Scientist: How does a small helical binder grip a surface that mixes hydrophobic side chains with charges of both signs? That is the problem on this face of alpha N-terminal protein methyltransferase 1 from Neoptera.

The target is MSSVVSEDVNVISSNAETSEEDKESDDSNEEHFYENAKHYWAKIPATVDGMLGGYGFISQCDLESSARFLQSLLEAKDGPGGMRALDCGAGIGRITKHLLMKYFKVVDLVEQNKDFIEKVNEFIGPSKKLGKLYCTGLQSFVPEEKYDVIWCQWVLGHLTDEDLIKFLKLCQCALSVNGLIVIKENVTSSGEREKDHVDSSITRPFHALLDIFKSSDLRIIKMEQQTKFPKGLYPVKMFALKPNSQ

The starting minibinder, our first incumbent, is RRPSSVVDLTDEEEEEFDALVEEMRRLAGLRRAAREDGDDDEMDEIEEMLDELEEQVFELFEELAERQRQ

Co-folded model of the target and the binder:
Amino acid sequence: MSSVVSEDVNVISSNAETSEEDKESDDSNEEHFYENAKHYWAKIPATVDGMLGGYGFISQCDLESSARFLQSLLEAKDGPGGMRALDCGAGIGRITKHLLMKYFKVVDLVEQNKDFIEKVNEFIGPSKKLGKLYCTGLQSFVPEEKYDVIWCQWVLGHLTDEDLIKFLKLCQCALSVNGLIVIKENVTSSGEREKDHVDSSITRPFHALLDIFKSSDLRIIKMEQQTKFPKGLYPVKMFALKPNSQ
Amino acid sequence: RRPSSVVDLTDEEEEEFDALVEEMRRLAGLRRAAREDGDDDEMDEIEEMLDELEEQVFELFEELAERQRQ
Repeated sequence: MSSVVSEDVNVISSNAETSEEDKESDDSNEEHFYENAKHYWAKIPATVDGMLGGYGFISQCDLESSARFLQSLLEAKDGPGGMRALDCGAGIGRITKHLLMKYFKVVDLVEQNKDFIEKVNEFIGPSKKLGKLYCTGLQSFVPEEKYDVIWCQWVLGHLTDEDLIKFLKLCQCALSVNGLIVIKENVTSSGEREKDHVDSSITRPFHALLDIFKSSDLRIIKMEQQTKFPKGLYPVKMFALKPNSQ
Repeated sequence: RRPSSVVDLTDEEEEEFDALVEEMRRLAGLRRAAREDGDDDEMDEIEEMLDELEEQVFELFEELAERQRQ
């Protein structure tokens, strides 16, 4: 079997067509997968527009839909508390500043890029709600607090399936009573995984995410599709997840 | 009587959910084969079928959300 597969496919937009080759099965890809993503983000300005791949103008629409989704969860019978949230893959803290700090007394952030972490204090400003800042990749992160909500948005495509399942299992151990994991991510329409060779991410089809949740011993309690985004972007879906043990 | 069990899928709904996901997985494999054959019409047909299955999953969880409000 030939092991040679072209890895350099030029994909520029967040909903751009990927190459015909699916390279997930190559073991040498894992080390390059994480290093290439780190290298890409090291070149990105620490701005809202940079965090959104040049689509900074969608931030308000994104935040409005996320706020409606989160508020419905907080208002539900047996909903999560309002004490502490975690922003996973937080970048410079866009979601922390404009969403999570409105609903939680403390918000912790985990972000691999040191420059983005350093920008957080400037971007958010001084606040008693700004909690711990963890500078590490999610594949290496171990939660140290208990959280009412763990928010994962536009970051899980940088984890392999195996590391994503490990991460989600660790997250559910860090949930407080009635706590939830919230995932907001791109989903392919093709039914296939689509790799972005520029930013070193994988966009998963809907069924693959559902399989991952099941393998992580998580159940969906609510889901919603993002609306009013420009044509040409991937569909974006929101999921609220609880541990099967609860 | 367990109030928290009212917010979960029933065993029957869980079986339905599992079956929908299995069918999506099967169709995704067929779409990949169609892509390898260059059969764009088959790819489009399968994507429509995947969209319909996704809608059925969303409907299942809308029913769950309705029970949670009661």

Colleague: Every effect on binding here, like every structure, comes from prediction rather than experiment. Substitutions are always in the binder, and the partners they touch belong to the target.

Scientist: Binder R31 hydrogen-bonds to target S190's backbone, R31 and R35 both form salt bridges with E192, and Q68 grazes I221. How would you categorise R31L/R35T/Q68D?

Colleague: Strongly affinity-reducing, as predicted. L31 only rests against S190, while T35 and D68 find no steady partner. Leaving the acidic E192 unpaired probably costs.

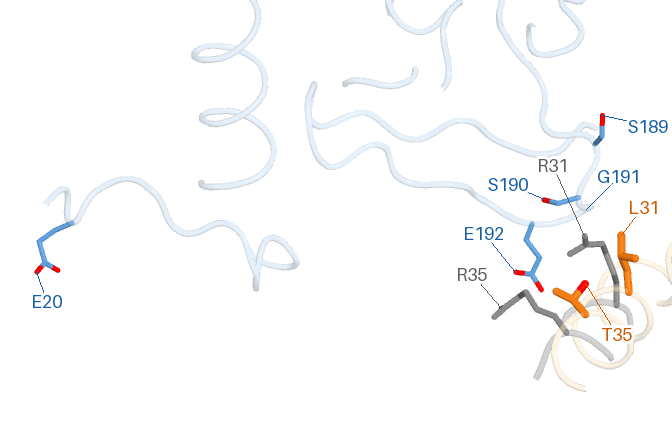
R31L/R35T near target S190 and E192, with old side chains gray, new ones orange and target residues blue. Only one of the repeated predictions is pictured each time, with dashes for its possible hydrogen bonds; the text counts only contacts that most of the models share.

Scientist: E47 touches S190, E54 meets F206 and pairs with K237, and V57 contacts F206 and M223. Would E47L/E54S/V57Q disrupt binding?

Colleague: Yes, predicted binding is badly disrupted. No reliable pose emerges, so any explanation is tentative, but the variant removes a charge pair and puts polarity against hydrophobic residues.

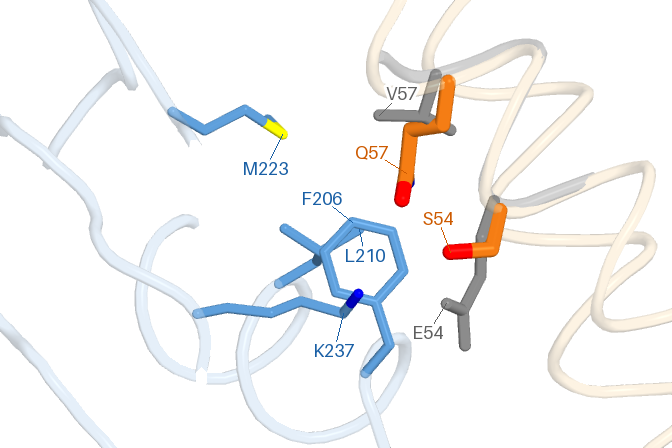
E54S/V57Q laid onto the earlier pose, near target F206, M223 and K237.

Scientist: R35 pairs with E192, F58 lies against F206, M223, E224 and K237, and L64 brushes I221. Does R35V/F58T/L64M stick better?

Colleague: No, modelled binding is far worse. M64 settles on I221, but T58 scarcely reaches M223, and both salt bridges to E192 vanish. Threonine is probably too small to replace the ring.

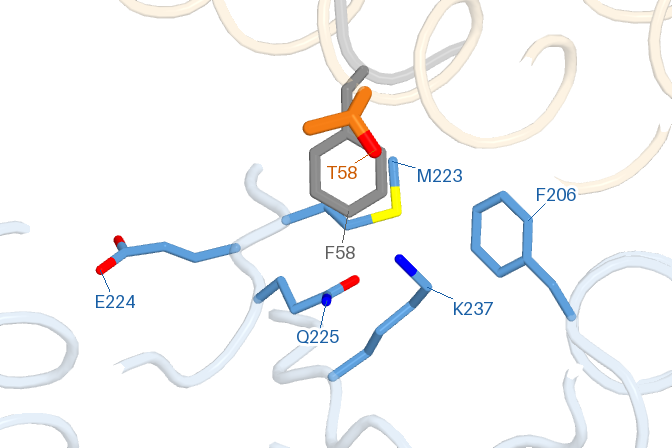
F58T near target F206, M223, E224 and K237.

Scientist: R32 leans on E192, R35 pairs with it, and E47 touches S190. Would R32Q/R35K/E47R outcompete the incumbent?

Colleague: No, it is expected to lose. Q32 only skims E192, but K35 keeps the salt bridge and R47 hydrogen-bonds to S189's backbone. The contacts don't readily explain the loss.

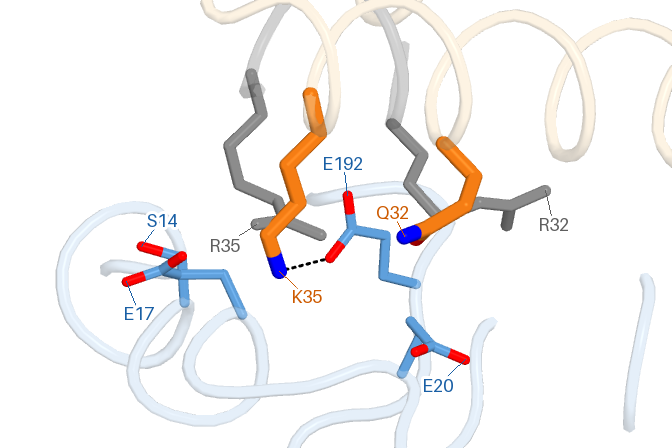
R32Q/R35K near target E20 and E192.

Scientist: M24 sits on F206 and H207, R31 holds S190 and E192, and Q68 grazes I221. Does M24F/R31E/Q68E raise, lower or preserve binding?

Colleague: It sharply lowers predicted binding, leaving no trustworthy pose. E31 might repel E192, or the rigid F24 might crowd its neighbours.

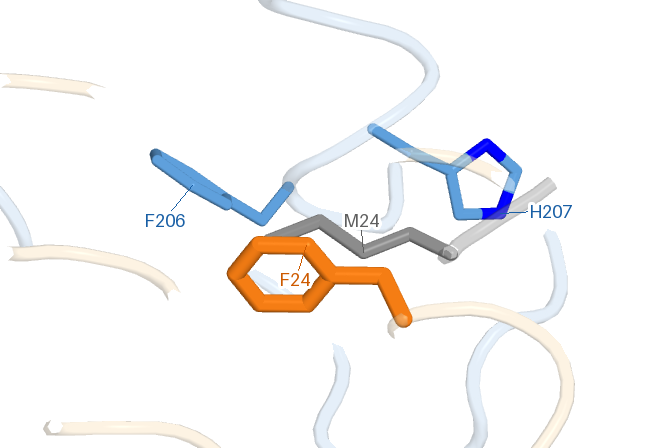
M24F near target F206 and H207.

Scientist: D18 pairs with K214, R35 with E192, and E54 with K237. Tell me if D18Y/R35K/E54L compromises binding.

Colleague: Yes, severely, in the prediction. The binder shifts and all three salt bridges go, along with D8's to R219. L54 still touches F206 and K237, but cannot offset the lysine's charge.

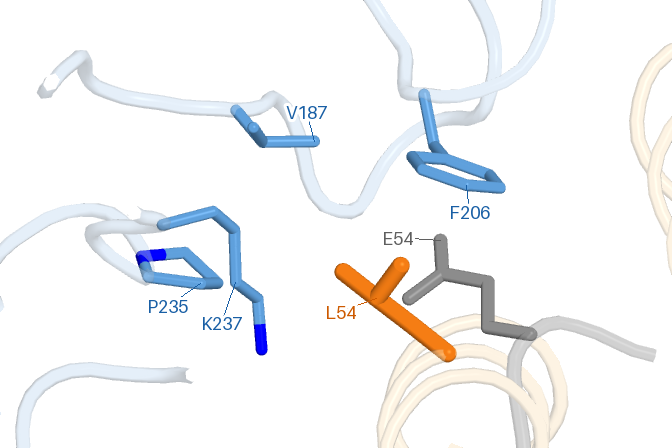
E54L near target F206 and K237.

Scientist: R25 rests on H207 and pairs with D211, while R32 and R35 engage E192. Which category fits R25K/R32Y/R35Q?

Colleague: Affinity-reducing, by a large computed margin. K25 keeps both contacts and Y32 still touches E192, but Q35 hardly does, and R31 loses its polar bonds. The loop around E192 looks the likelier trouble spot.

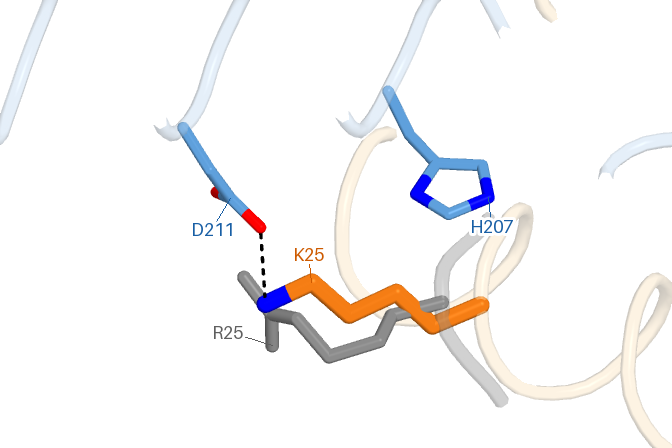
R25K near target H207 and D211.

Scientist: Again, R25 pairs with D211, R35 with E192, and Q68 brushes I221. Would R25L/R35M/Q68N disrupt binding?

Colleague: Yes, heavy disruption is predicted. L25 keeps only H207, M35 has no stable partner, and N68 grazes A76 and K77. Two target acids lose salt bridges, which may explain it.

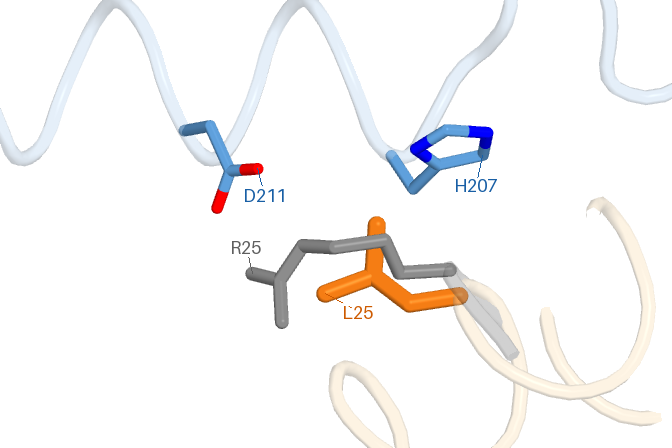
R25L near target H207 and D211.

Scientist: R31 bonds to S190 and E192, E47 touches S190, and A65 has no steady contact. Does R31H/E47R/A65E stick better?

Colleague: Yes, predicted binding improves, making this the incumbent. H31 touches S190 and hydrogen-bonds to E192, R47 rests on S190, and E65 gains a salt bridge to K222. That new pair plausibly helps, though no substitution is isolated.

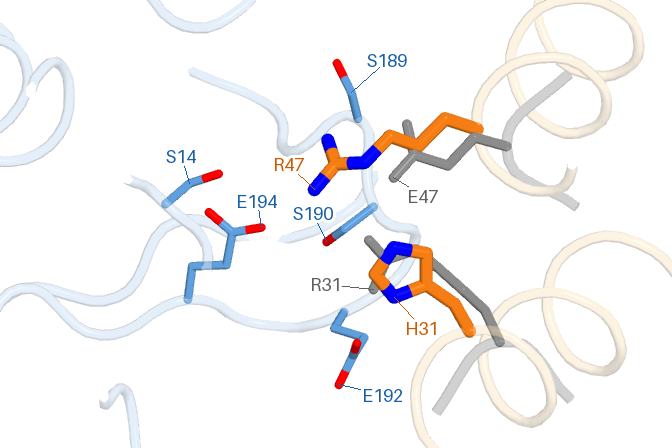
R31H/E47R near target S189, S190 and E192.

Scientist: F17 lies on L210, L50 on S190, and E65 pairs with K222. Would F17Y/L50A/E65R outcompete the new incumbent?

Colleague: No, the prediction has it losing. Y17 keeps L210, but A50 loses contact, and R65 sets a positive charge beside K222, probably turning attraction into repulsion.

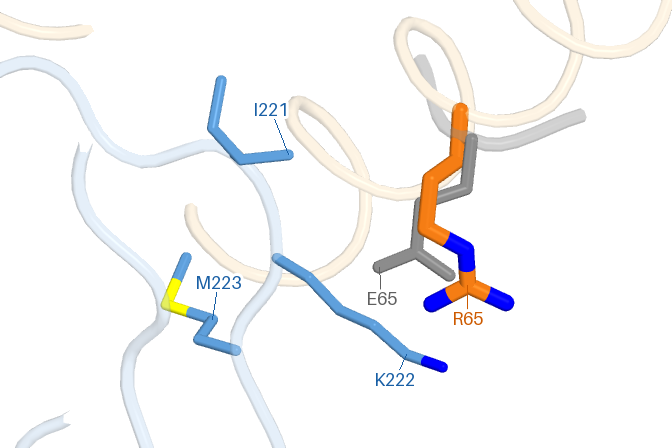
E65R near target K222.

Scientist: S5 has no steady partner, A28 touches G191, and R32 contacts E192 and now pairs with target E20. Does S5D/A28G/R32K raise, lower or preserve binding?

Colleague: It raises computed binding and becomes the incumbent. D5 stays free, G28 skims the loop, and K32 keeps only E192. H31 now packs against E192, and V21 regains a lost contact with L210. Perhaps smaller side chains let the helix settle closer.

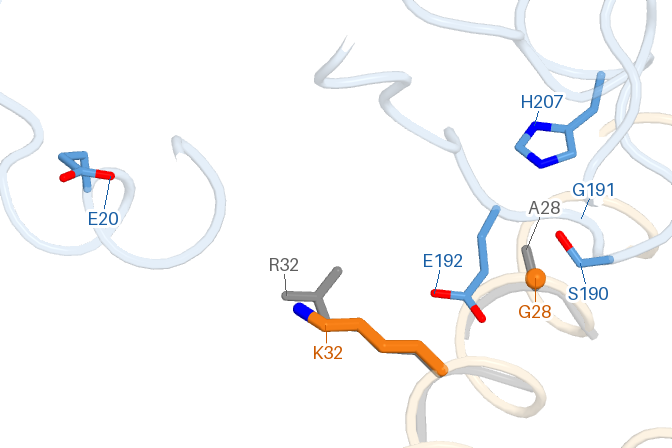
A28G/R32K near target E20, G191 and E192.

Scientist: F17 touches L210, V57 touches F206, and E54 meets F206 and pairs with K237. Does F17L/E54F/V57L compromise binding?

Colleague: Yes, it is predicted to bind worse. L17 keeps L210 and L57 adds M223, but F54 forms no salt bridge, and the shifted pose takes F58 off F206. Hydrophobic bulk seems a poor trade for that acid.

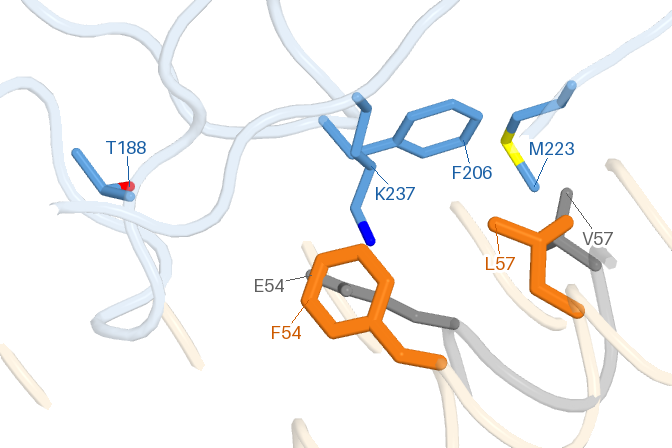
E54F/V57L near target F206, M223 and K237.

Scientist: V7 grazes R219, while E36 and D51 have no steady contacts. How would you categorise V7R/E36K/D51K?

Colleague: Affinity-neutral in the prediction, so the incumbent stays. Both lysines remain free. R7 pairs with D78 and makes a backbone hydrogen bond to R219, but nearby positive charges on R219 and K242 may cancel the gain.

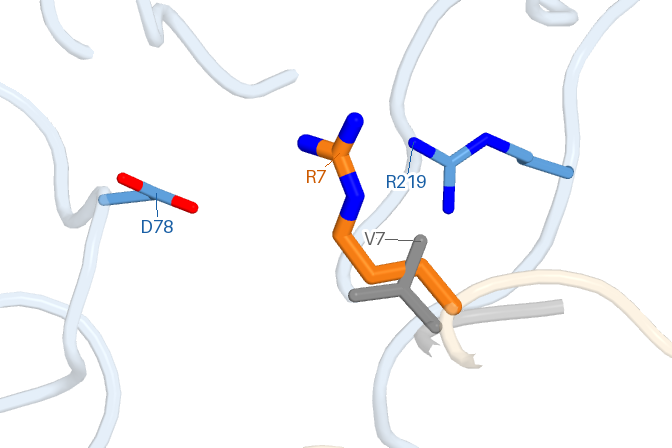
V7R near target D78 and R219.

Scientist: V7 brushes R219, M24 sits on F206 and H207, and H31 engages S190 and E192. Would V7Q/M24T/H31N disrupt binding?

Colleague: Yes, modelled binding weakens. Q7 hydrogen-bonds to R219, and N31 to S190 and E192, yet T24 scarcely reaches H207 and V21 leaves L210. Lost packing probably outweighs the added bonds.

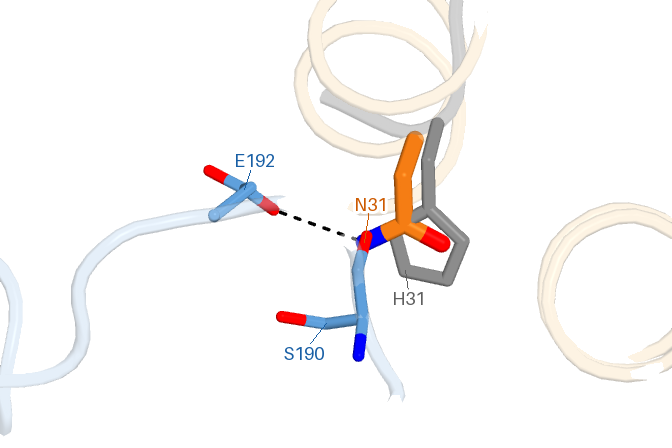
H31N near target S190 and E192.

Scientist: V21 touches L210, E54 pairs with K237, and F58 spans F206, M223, E224 and K237. Does V21M/E54D/F58M stick better?

Colleague: No, expected binding stays roughly level, and the incumbent stands. The binder shifts, losing M24's contacts and D18's salt bridge. However, D54 keeps K237, M58 covers M223 through Q225, and M21 reaches F206, which may compensate.

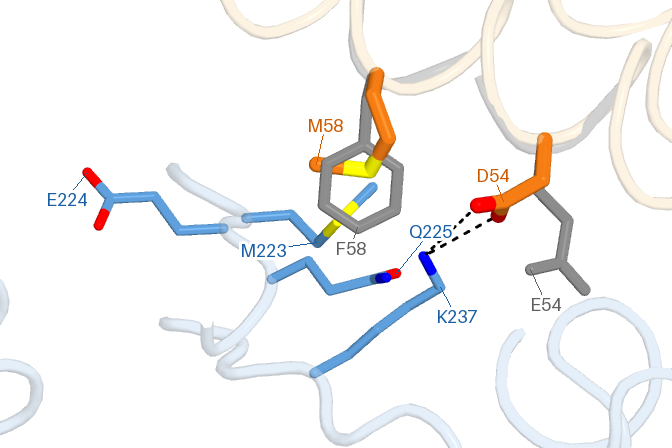
E54D/F58M near target M223, Q225 and K237, with the old binder laid onto the new pose.

Scientist: V7 grazes R219, L50 touches S190, and E54 meets F206 and K237. Would V7S/L50F/E54A outcompete the incumbent?

Colleague: No, it is predicted to lose. S7 is free, and F50 reaches S189, G191, F206 and H207. But A54 cannot pair with K237, and the shifted binder loses D18's salt bridge too, apparently more than the ring repays.

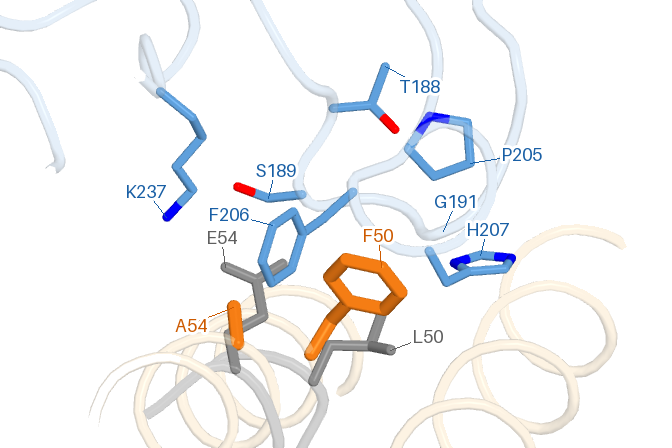
L50F/E54A near target F206, H207 and K237.

Scientist: Which design is best overall?

Colleague: The one combining R31H/E47R/A65E with S5D/A28G/R32K. It is predicted to bind better than the start, with a confidently modelled interface.

Its sequence is RRPSDVVDLTDEEEEEFDALVEEMRRLGGLHKAAREDGDDDEMDEIREMLDELEEQVFELFEELEERQRQ

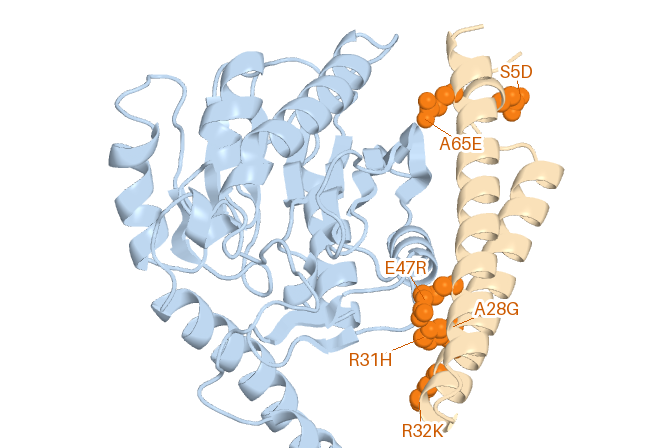
The final complex, with the target pale blue, the binder pale orange and side chains differing from the start as orange spheres.

Scientist: So what does this target want?

Colleague: The predictions favor a hydrophobic centre ringed by complementary charges. Binder F17, V21, M24, V57, F58 and F61 cover target L210, F206, H207, I220 and M223. Methionine at 58 is tolerated in one combination, whereas variants with threonine at 24 or 58 lose.

Around that centre, they favor acids at 8, 18, 54 and 65, facing R219, K214, K237 and K222, and a base at 25 facing D211. The target's S189 to E192 loop suits a hydrogen-bonding residue such as histidine at 31, with K32, R35 and R47 alongside.

Avoid like charges facing E192 or K222, and keep R35 and an acid at 54: every variant lacking either is predicted to bind worse. Since substitutions always come in groups, these preferences remain inferences.